Review of a minibinder against a Planctomycetota nucleotidyltransferase domain-containing protein

The surface covered by the binder ran along a helix of the target, through a short loop and onto a strand, with a second loop at its edge. It mixed charged and hydrophobic side chains. The target was a nucleotidyltransferase domain-containing protein from a Planctomycetota bacterium, and the binder was a 66-residue minibinder that met it with two helices. All structures and effects on binding described here were computed predictions, and none was measured in a laboratory.

Target sequence: MKTRNANLSSRTPDSCVVELREMLQEVLGDDFVRLYHYGSRVEGGADPESDYDVLCVTRRPLSRRQKDEIMDRRMDIELSHAVLFDLHFRHGGQTNSASLLYSPFMDHVISEGIVV

Starting binder sequence: DEELRRLIKRMIKDLKRFEDIIEKYVEEIESGGLSKEEREKLIIASMKQLIILIKQMRKDIKEFLQ

Backbone model:
């Protein structure tokens, strides 16, 4: 009944990325799909000053207003936690969904990252 | 041209954040009641915030130049 090794791929997200996810849900509403946290802080090799690599999947491209609000509130979270986000966005489009789903980058993020 | 104006507006807002950080920590230092050690920790914490702000501004500029 040992479960210590059973969850190598399931990690509790740091509080700063949880706060980022909550902000994205508030700003994007129904357009929010998922936030991934990937990169060295998840996969290993990070130092204390490494960026938080994060990818937000949305249903539609961001509006100008949404992007501005997200960038402002991201800065507030970064200052509050003394961290730096490298935040990227991807959206599903009805005419181009295949290019989003088959990208080697997306394959890596999905397979090696954690869902926040 | 429009993208440059948006970048400049964001940088101006970030400079306001810079000013607010400095003012807050000056007020806490001037309020008294802090030991020398507490003042040193506060200064170090404020420097970390300013460094984060500058680093993010640099990333925004790099993204604009791409």
């Amino acid at each position: 009944m040992k479960t210590r090794n059973a969850n190598l791929s399931s990690r509790t997200p740091d509080s700063c990325v949880v706060e980022l996810r909550e902000m994205l849900q508030e700003v994007l509403g129904d357009d929010f799909v998922r936030l991934y946290h990937y990169g060295s802080r998840v996969e290993g090799g990070a130092d204390p000053e490494s960026d938080y690599d994060v990818l937000c999947v949305t249903r539609r491209p961001l509006s100008r207003r949404q992007k501005d609000e997200i960038m402002d509130r991201r800065m507030d979270i970064e200052l509050s936690h003394a961290v730096l986000f490298d935040l990227h966005f991807r959206h599903g489009g009805q005419t181009n969904s295949a290019s989003l789903l088959y990208s080697p980058f997306m394959d890596h993020v999905i397979s090696e990252g954690i869902v926040v | 041209d429009e993208e440059l104006r948006r970048l400049i507006k964001r940088m101006i807002k970030d400079l306001k954040r810079f000013e607010d950080i400095i003012e807050k920590y000056v007020e806490e230092i001037e309020s008294g009641g802090l030991s020398k050690e507490e003042r040193e920790k506060l200064i170090i914490a404020s420097m970390k915030q300013l460094i984060i702000l500058i680093k993010q501004m640099r990333k925004d500029i790099k993204e604009f130049l791409q």

At the start, the binder's first helix faced target residues from Arg64 to Asp76. Its second helix lay against the end of that target helix and the strand holding Leu84, Phe85 and Asp86. Each mutant was made from, and compared with, the parent sequence, meaning the best design up to that point.

Mutant 1. Arg17Glu was flagged for a large predicted loss of affinity. In the binder's first helix, Arg17 had formed a salt bridge with target Asp76, hydrogen-bonded to the backbone of target Asp72 and rested on target Met75. The mutant could not be placed reliably on the target, so its contacts were unknown. A carboxylate facing these aspartates would probably have turned attraction into repulsion. The mutation was dropped.

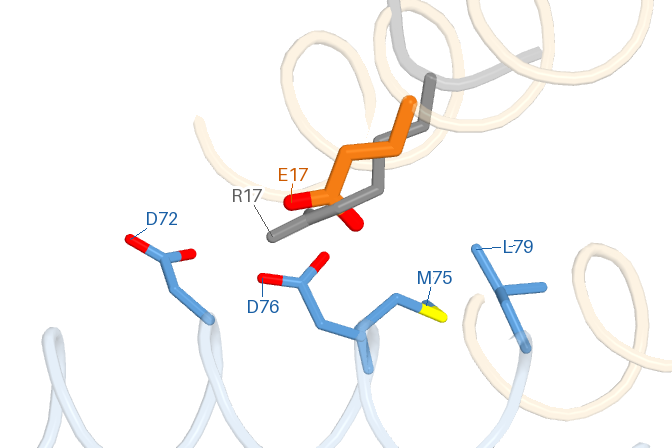
Arg17Glu laid onto the parent's pose, with the old side chain in gray, the new one in orange and target Asp72, Met75, Asp76 and Leu79 in blue. Here and below, any dashes link polar atoms that lie close in one sampled model; the discussion ignores those that don't recur across predictions.

Mutant 2. Where Arg6Lys was made, predicted affinity fell steeply. Arg6, early in the binder's first helix, had lain against target Arg64 despite their like charges and formed a salt bridge with target Asp68. Lysine lost both interactions but stayed near the positive charge of Arg64. These losses may have contributed, though they did not fully explain so large an effect from a conservative change. Arginine stayed.

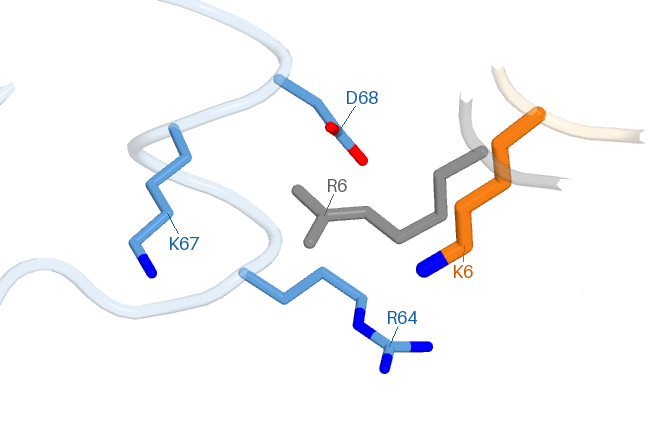
Arg6Lys beside target Arg64, Lys67 and Asp68.

Mutant 3. Taken on its own, Glu2Lys appeared to disfavor binding strongly in the prediction. Near the binder's amino terminus, a salt bridge with target Arg64 gave way to a close approach of positive charges. Binder Arg6 also lost its salt bridge with target Asp68. Repulsion from Arg64 was a plausible cause, and the parent sequence was kept.

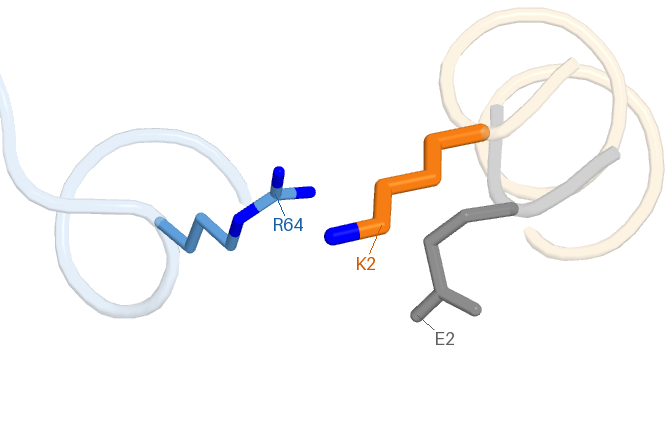
Glu2Lys beside target Arg64.

Mutant 4. Gln56Arg made predicted binding stronger. In the binder's second helix, Gln56 had hydrogen-bonded to target Arg74 and Glu78. Arginine formed a salt bridge with Glu78 while keeping contact with target Met75 and Leu84 and a hydrogen bond to the backbone of target Phe85. Elsewhere, binder Asp14 settled against Met75, and binder Arg17 gained packing and a salt bridge with target Asp72. The new charge pairs apparently outweighed the costs, since Arg56 sat near the positive Arg74 and binder Asp60 lost its salt bridge to that residue. This mutant became the parent sequence.

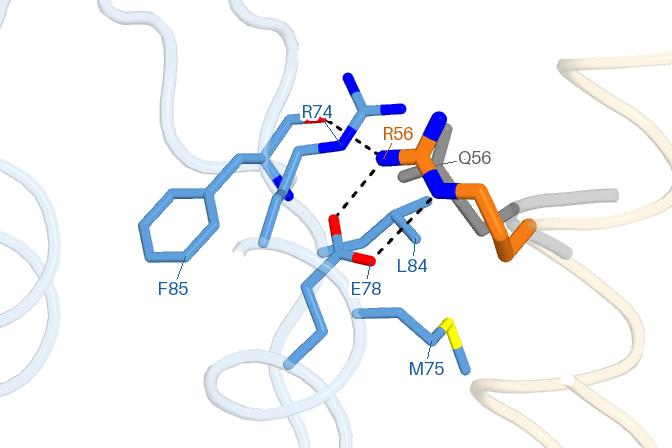
Gln56Arg among target Arg74, Met75, Glu78, Leu84 and Phe85.

Mutant 5. Modelled in complex with the target, the mutant carrying Gln49Tyr and Arg56Val seemed a far weaker binder. Gln49, in the binder's second helix, had touched target Leu79 and hydrogen-bonded to its backbone. No dependable pose emerged for the mutant. A short, nonpolar valine could not have reproduced the bonds of Arg56 to target Glu78 and Phe85, but the bulky tyrosine might also have interfered. Neither mutation was kept.

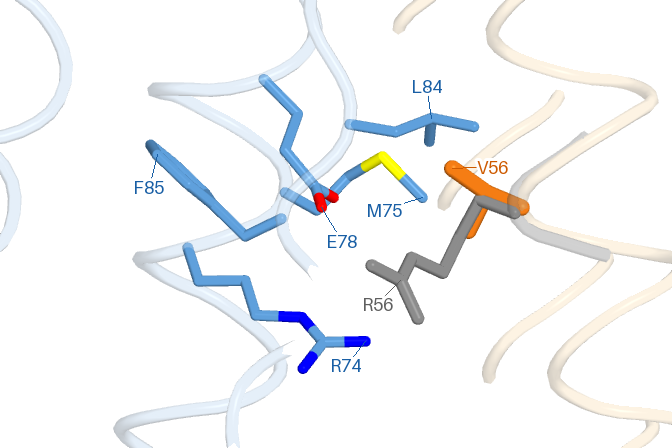
Arg56Val with target Arg74, Met75, Glu78, Leu84 and Phe85.

Mutant 6. Incorporating Asp14Asn and Ala45Met boosted predicted affinity. In the binder's first helix, Asn14 lay against target Met75 as the aspartate had. In the second, Met45 grazed target Ala82, where alanine had made no lasting contact. Binder Arg17 gained packing against target Asp76, while binder Arg6 lost its salt bridge with target Asp68. Removing a negative charge near an acidic helix may have helped, as may methionine's longer reach, but their contributions could not be separated. Both joined Gln56Arg in the parent sequence.

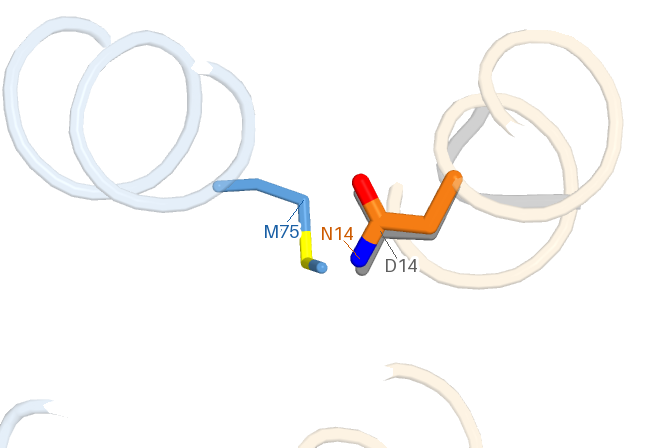
Asp14Asn beside target Met75.

Mutant 7. Arg17Tyr with Lys55Phe was flagged for a large predicted drop in affinity. Tyr17 still lay on target Met75 and Leu79, but offered target Asp76 a hydrogen bond in place of a salt bridge and no longer bonded to the backbone of target Asp72. In the binder's second helix, Phe55 touched target Leu84 as lysine had. Nearby packing shifted, with binder Asn14 leaving Met75 and binder Ile21 leaving Leu79. The lost charge at position 17 was a likely contributor, although this pair did not isolate it. Both mutations were discarded.

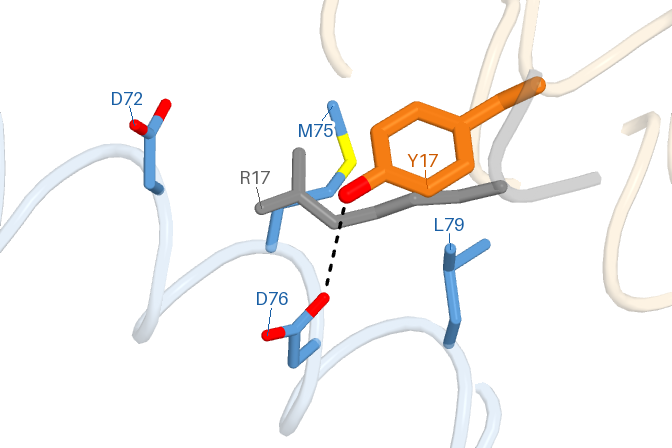
Arg17Tyr with target Asp72, Met75, Asp76 and Leu79.

Mutant 8. Where Arg6Glu and Lys59Pro were made together, computed affinity dropped sharply. Arg6 had leaned on target Arg64, and Lys59, late in the binder's second helix, had paired with target Asp51 and touched target Leu84. Neither replacement held a lasting contact. Binder Lys48 gained a salt bridge with target Glu49, but binder Arg10 and Arg17 lost packing along the target helix. Proline, which lacks a backbone amide hydrogen, may also have disturbed its own helix. The parent sequence stood.

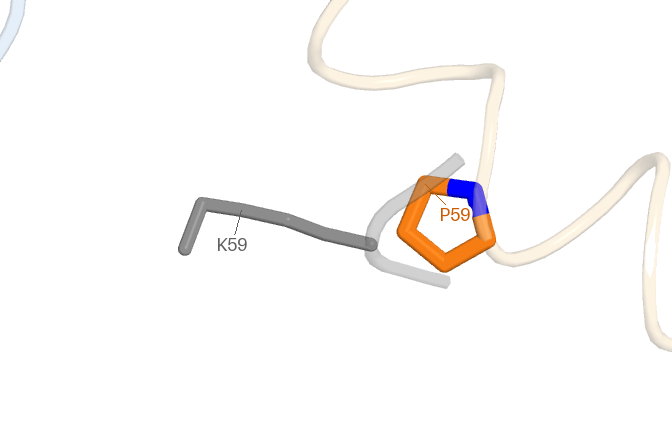
Lys59Pro with the old binder laid onto the new pose and no target residue near enough to be drawn.

Mutant 9. Taken as a pair, Arg6Lys and Arg56Phe appeared to disfavor modelled binding heavily. This time Lys6 formed a salt bridge with target Asp68. Phe56 spread over target Met71, Arg74, Met75, Glu78 and Leu84, but gave up the salt bridge to Glu78 and the hydrogen bond to target Phe85. Broad packing may have been a poor substitute for those polar bonds. However, Arg6Lys alone had been costly in mutant 2, so the loss could not be pinned on phenylalanine. Neither was carried forward.

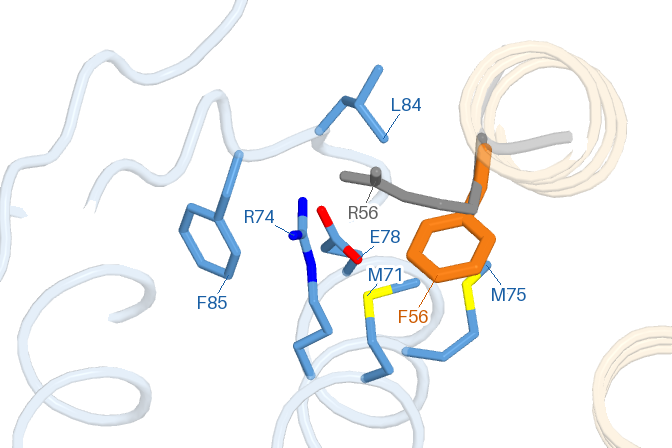
Arg56Phe among target Met71, Arg74, Met75, Glu78, Leu84 and Phe85.

Mutant 10. Asn14Phe made predicted binding weaker. The ring lay on target Met75 as asparagine had, but binder Arg17, one helical turn away, lost its hydrogen bond to the backbone of target Asp72 and its packing against target Asp72 and Asp76. The larger side chain probably displaced its neighbor, and asparagine was retained.

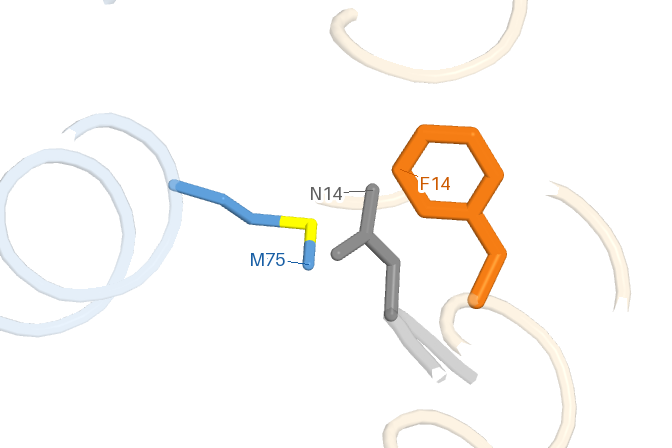
Asn14Phe beside target Met75.

Mutant 11. The mutant with Arg17Glu and Ile52Met, modelled on the target, seemed a much weaker binder. Glu17 lost the arginine's contacts and set a negative charge near target Asp76. In the binder's second helix, Met52 kept the isoleucine's contacts with target Glu78, Val83 and Leu84, and exchanged target Ala82 for Met75 and Leu79. Given mutant 1, the charge reversal could have explained the result, leaving the effect of methionine unknown. The pair was dropped.

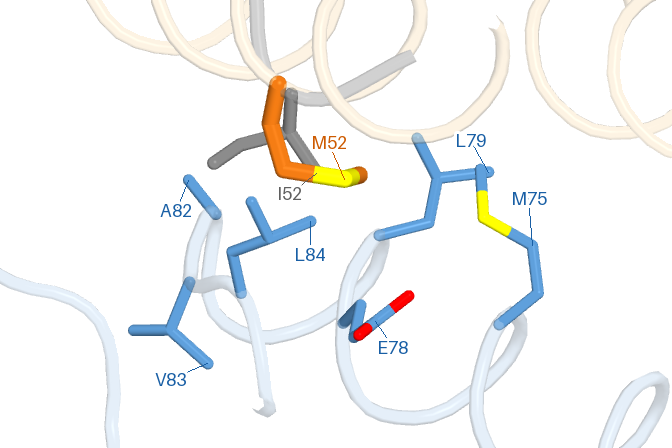
Ile52Met among target Met75, Glu78, Leu79, Ala82, Val83 and Leu84.

Mutant 12. Incorporating Lys13Pro and Ile21Leu greatly reduced predicted affinity. Both positions lay in the binder's first helix, where Lys13 had formed a salt bridge with target Asp72 and Ile21 had rested on target Leu79. Each replacement only brushed the former partner, and binder Arg17 lost its packing against Asp72. The missing charge pair, a helix strained by proline and looser packing were all possible causes. Neither mutation was kept.

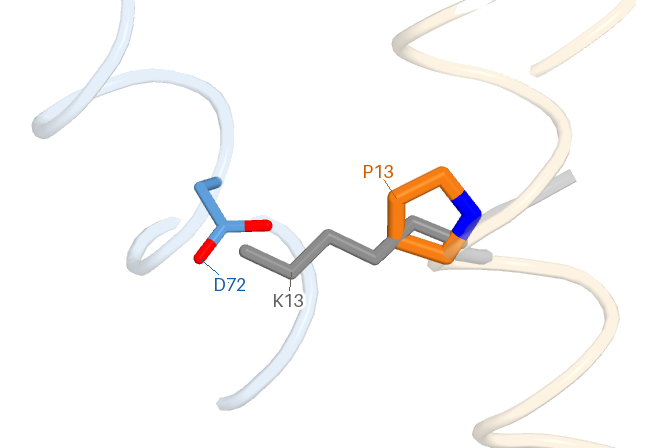
Lys13Pro beside target Asp72.

Mutant 13. Arg6His was flagged as making little difference to predicted affinity. Histidine made only glancing contact with target Arg64, but, being mostly uncharged, also eased the repulsion from it. These effects may have cancelled, and in this parent binder Arg6 had no salt bridge with target Asp68 left to lose. The parent sequence was unchanged.

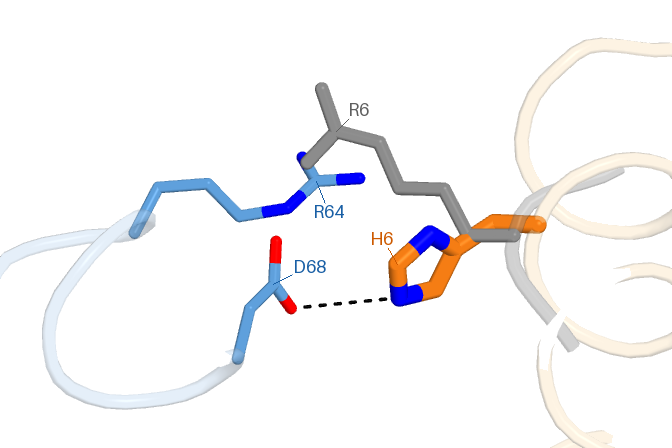
Arg6His with target Arg64 and Asp68.

Mutant 14. Where Lys13Leu and Lys59Arg were made, computed affinity declined. Leu13 scarcely reached target Asp72 and could not replace the lysine's salt bridge. Arg59 preserved the charge pair with target Asp51 but came away from target Leu84, and binder Arg17 lost packing against target Asp76. A need for positive charge at position 13 would fit both this mutant and mutant 12, though neither tested it alone. Both lysines stayed.

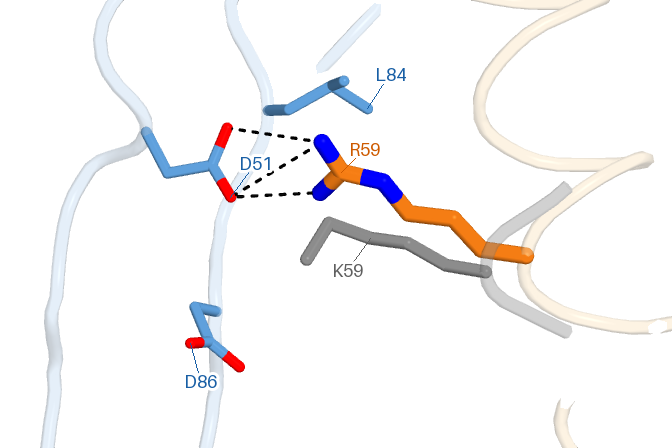
Lys59Arg with target Asp51, Leu84 and Asp86.

Mutant 15. Taken on its own, Leu53Val appeared roughly neutral for predicted binding. In the binder's second helix, leucine had only skimmed target Met75, whereas valine sat against it, and binder Ile52 gained contact with target Leu79. The position seemed to tolerate either aliphatic side chain, and the mutation was not adopted.

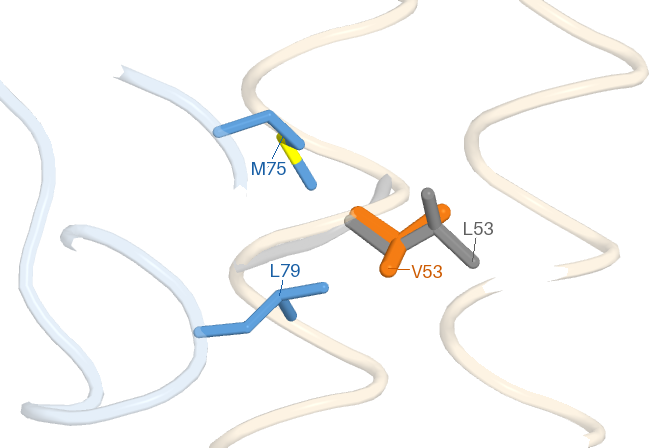
Leu53Val with target Met75 and Leu79.

Mutant 16. Met45Trp left predicted binding about the same. Where methionine had grazed target Ala82, tryptophan covered target Ser80, His81 and Ala82, and binder Arg6 regained its salt bridge with target Asp68. Meanwhile binder Arg17 lost packing against target Asp72 and Asp76, as did binder Gln49 against target Leu79. The gains and losses may have balanced, and methionine remained.

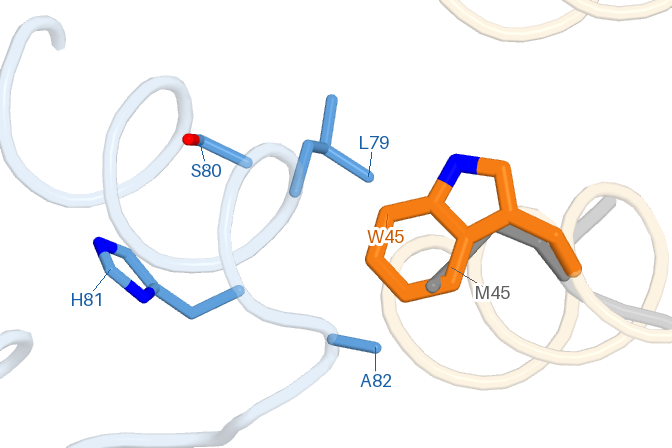
Met45Trp with target Leu79, Ser80, His81 and Ala82.

Mutant 17. The Arg17Leu mutant, modelled in complex with the target, seemed a weaker binder. Leucine lost the polar bonds to target Asp72 and Asp76 and made only faint contact with target Met75 and Leu79. The penalty was milder than glutamate's had been in an earlier parent, consistent with removal of the charge costing less than its reversal. Arginine was kept.

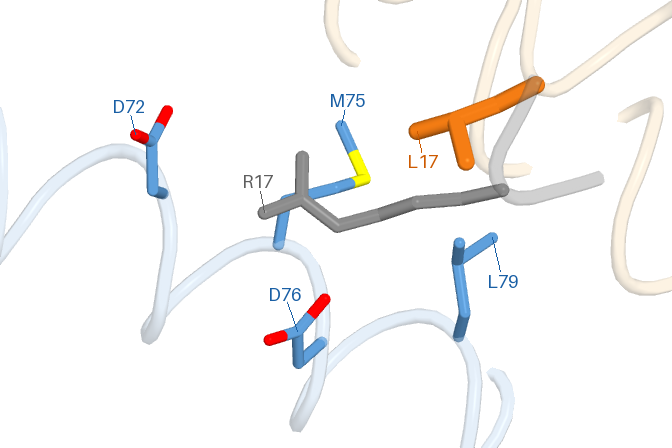
Arg17Leu with target Asp72, Met75, Asp76 and Leu79.

The best design overall was mutant 6, which carried Asp14Asn, Ala45Met and Gln56Arg. It was predicted to bind far better than the starting design, and its interface was modelled with confidence.

Final binder sequence: DEELRRLIKRMIKNLKRFEDIIEKYVEEIESGGLSKEEREKLIIMSMKQLIILIKRMRKDIKEFLQ

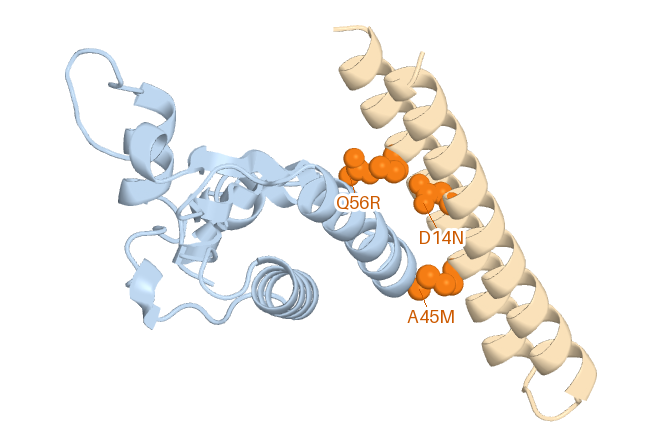
The whole final complex, with the target in pale blue, the binder in pale orange and the side chains that differ from the start as orange spheres.

The predictions favored a binder that set long, positive side chains against the target's acidic residues while covering the hydrophobic ones between them. Single mutations gave the clearest support to binder Arg17, facing target Asp72 and Asp76, and binder Arg56, reaching target Glu78 and the Phe85 backbone. Binder Lys13 and Lys59 paired with target Asp72 and Asp51, respectively, but were changed only in double mutants. Binder Arg10, Asn14, Ile21, Gln49, Ile52 and Lys55 supplied packing across target Met71, Met75, Leu79 and Ala82 to Leu84.

The predictions preferred a small polar residue to an aromatic ring at binder position 14, and tolerated tryptophan at 45 and valine at 53 without gain. Near target Arg64, they favored glutamate over lysine at binder position 2, and arginine or histidine at position 6, where lysine fared poorly. They argued against an acidic or uncharged residue at position 17 and, on the weaker evidence of double mutants, against nonpolar residues at 13 or 56 and proline in either helix.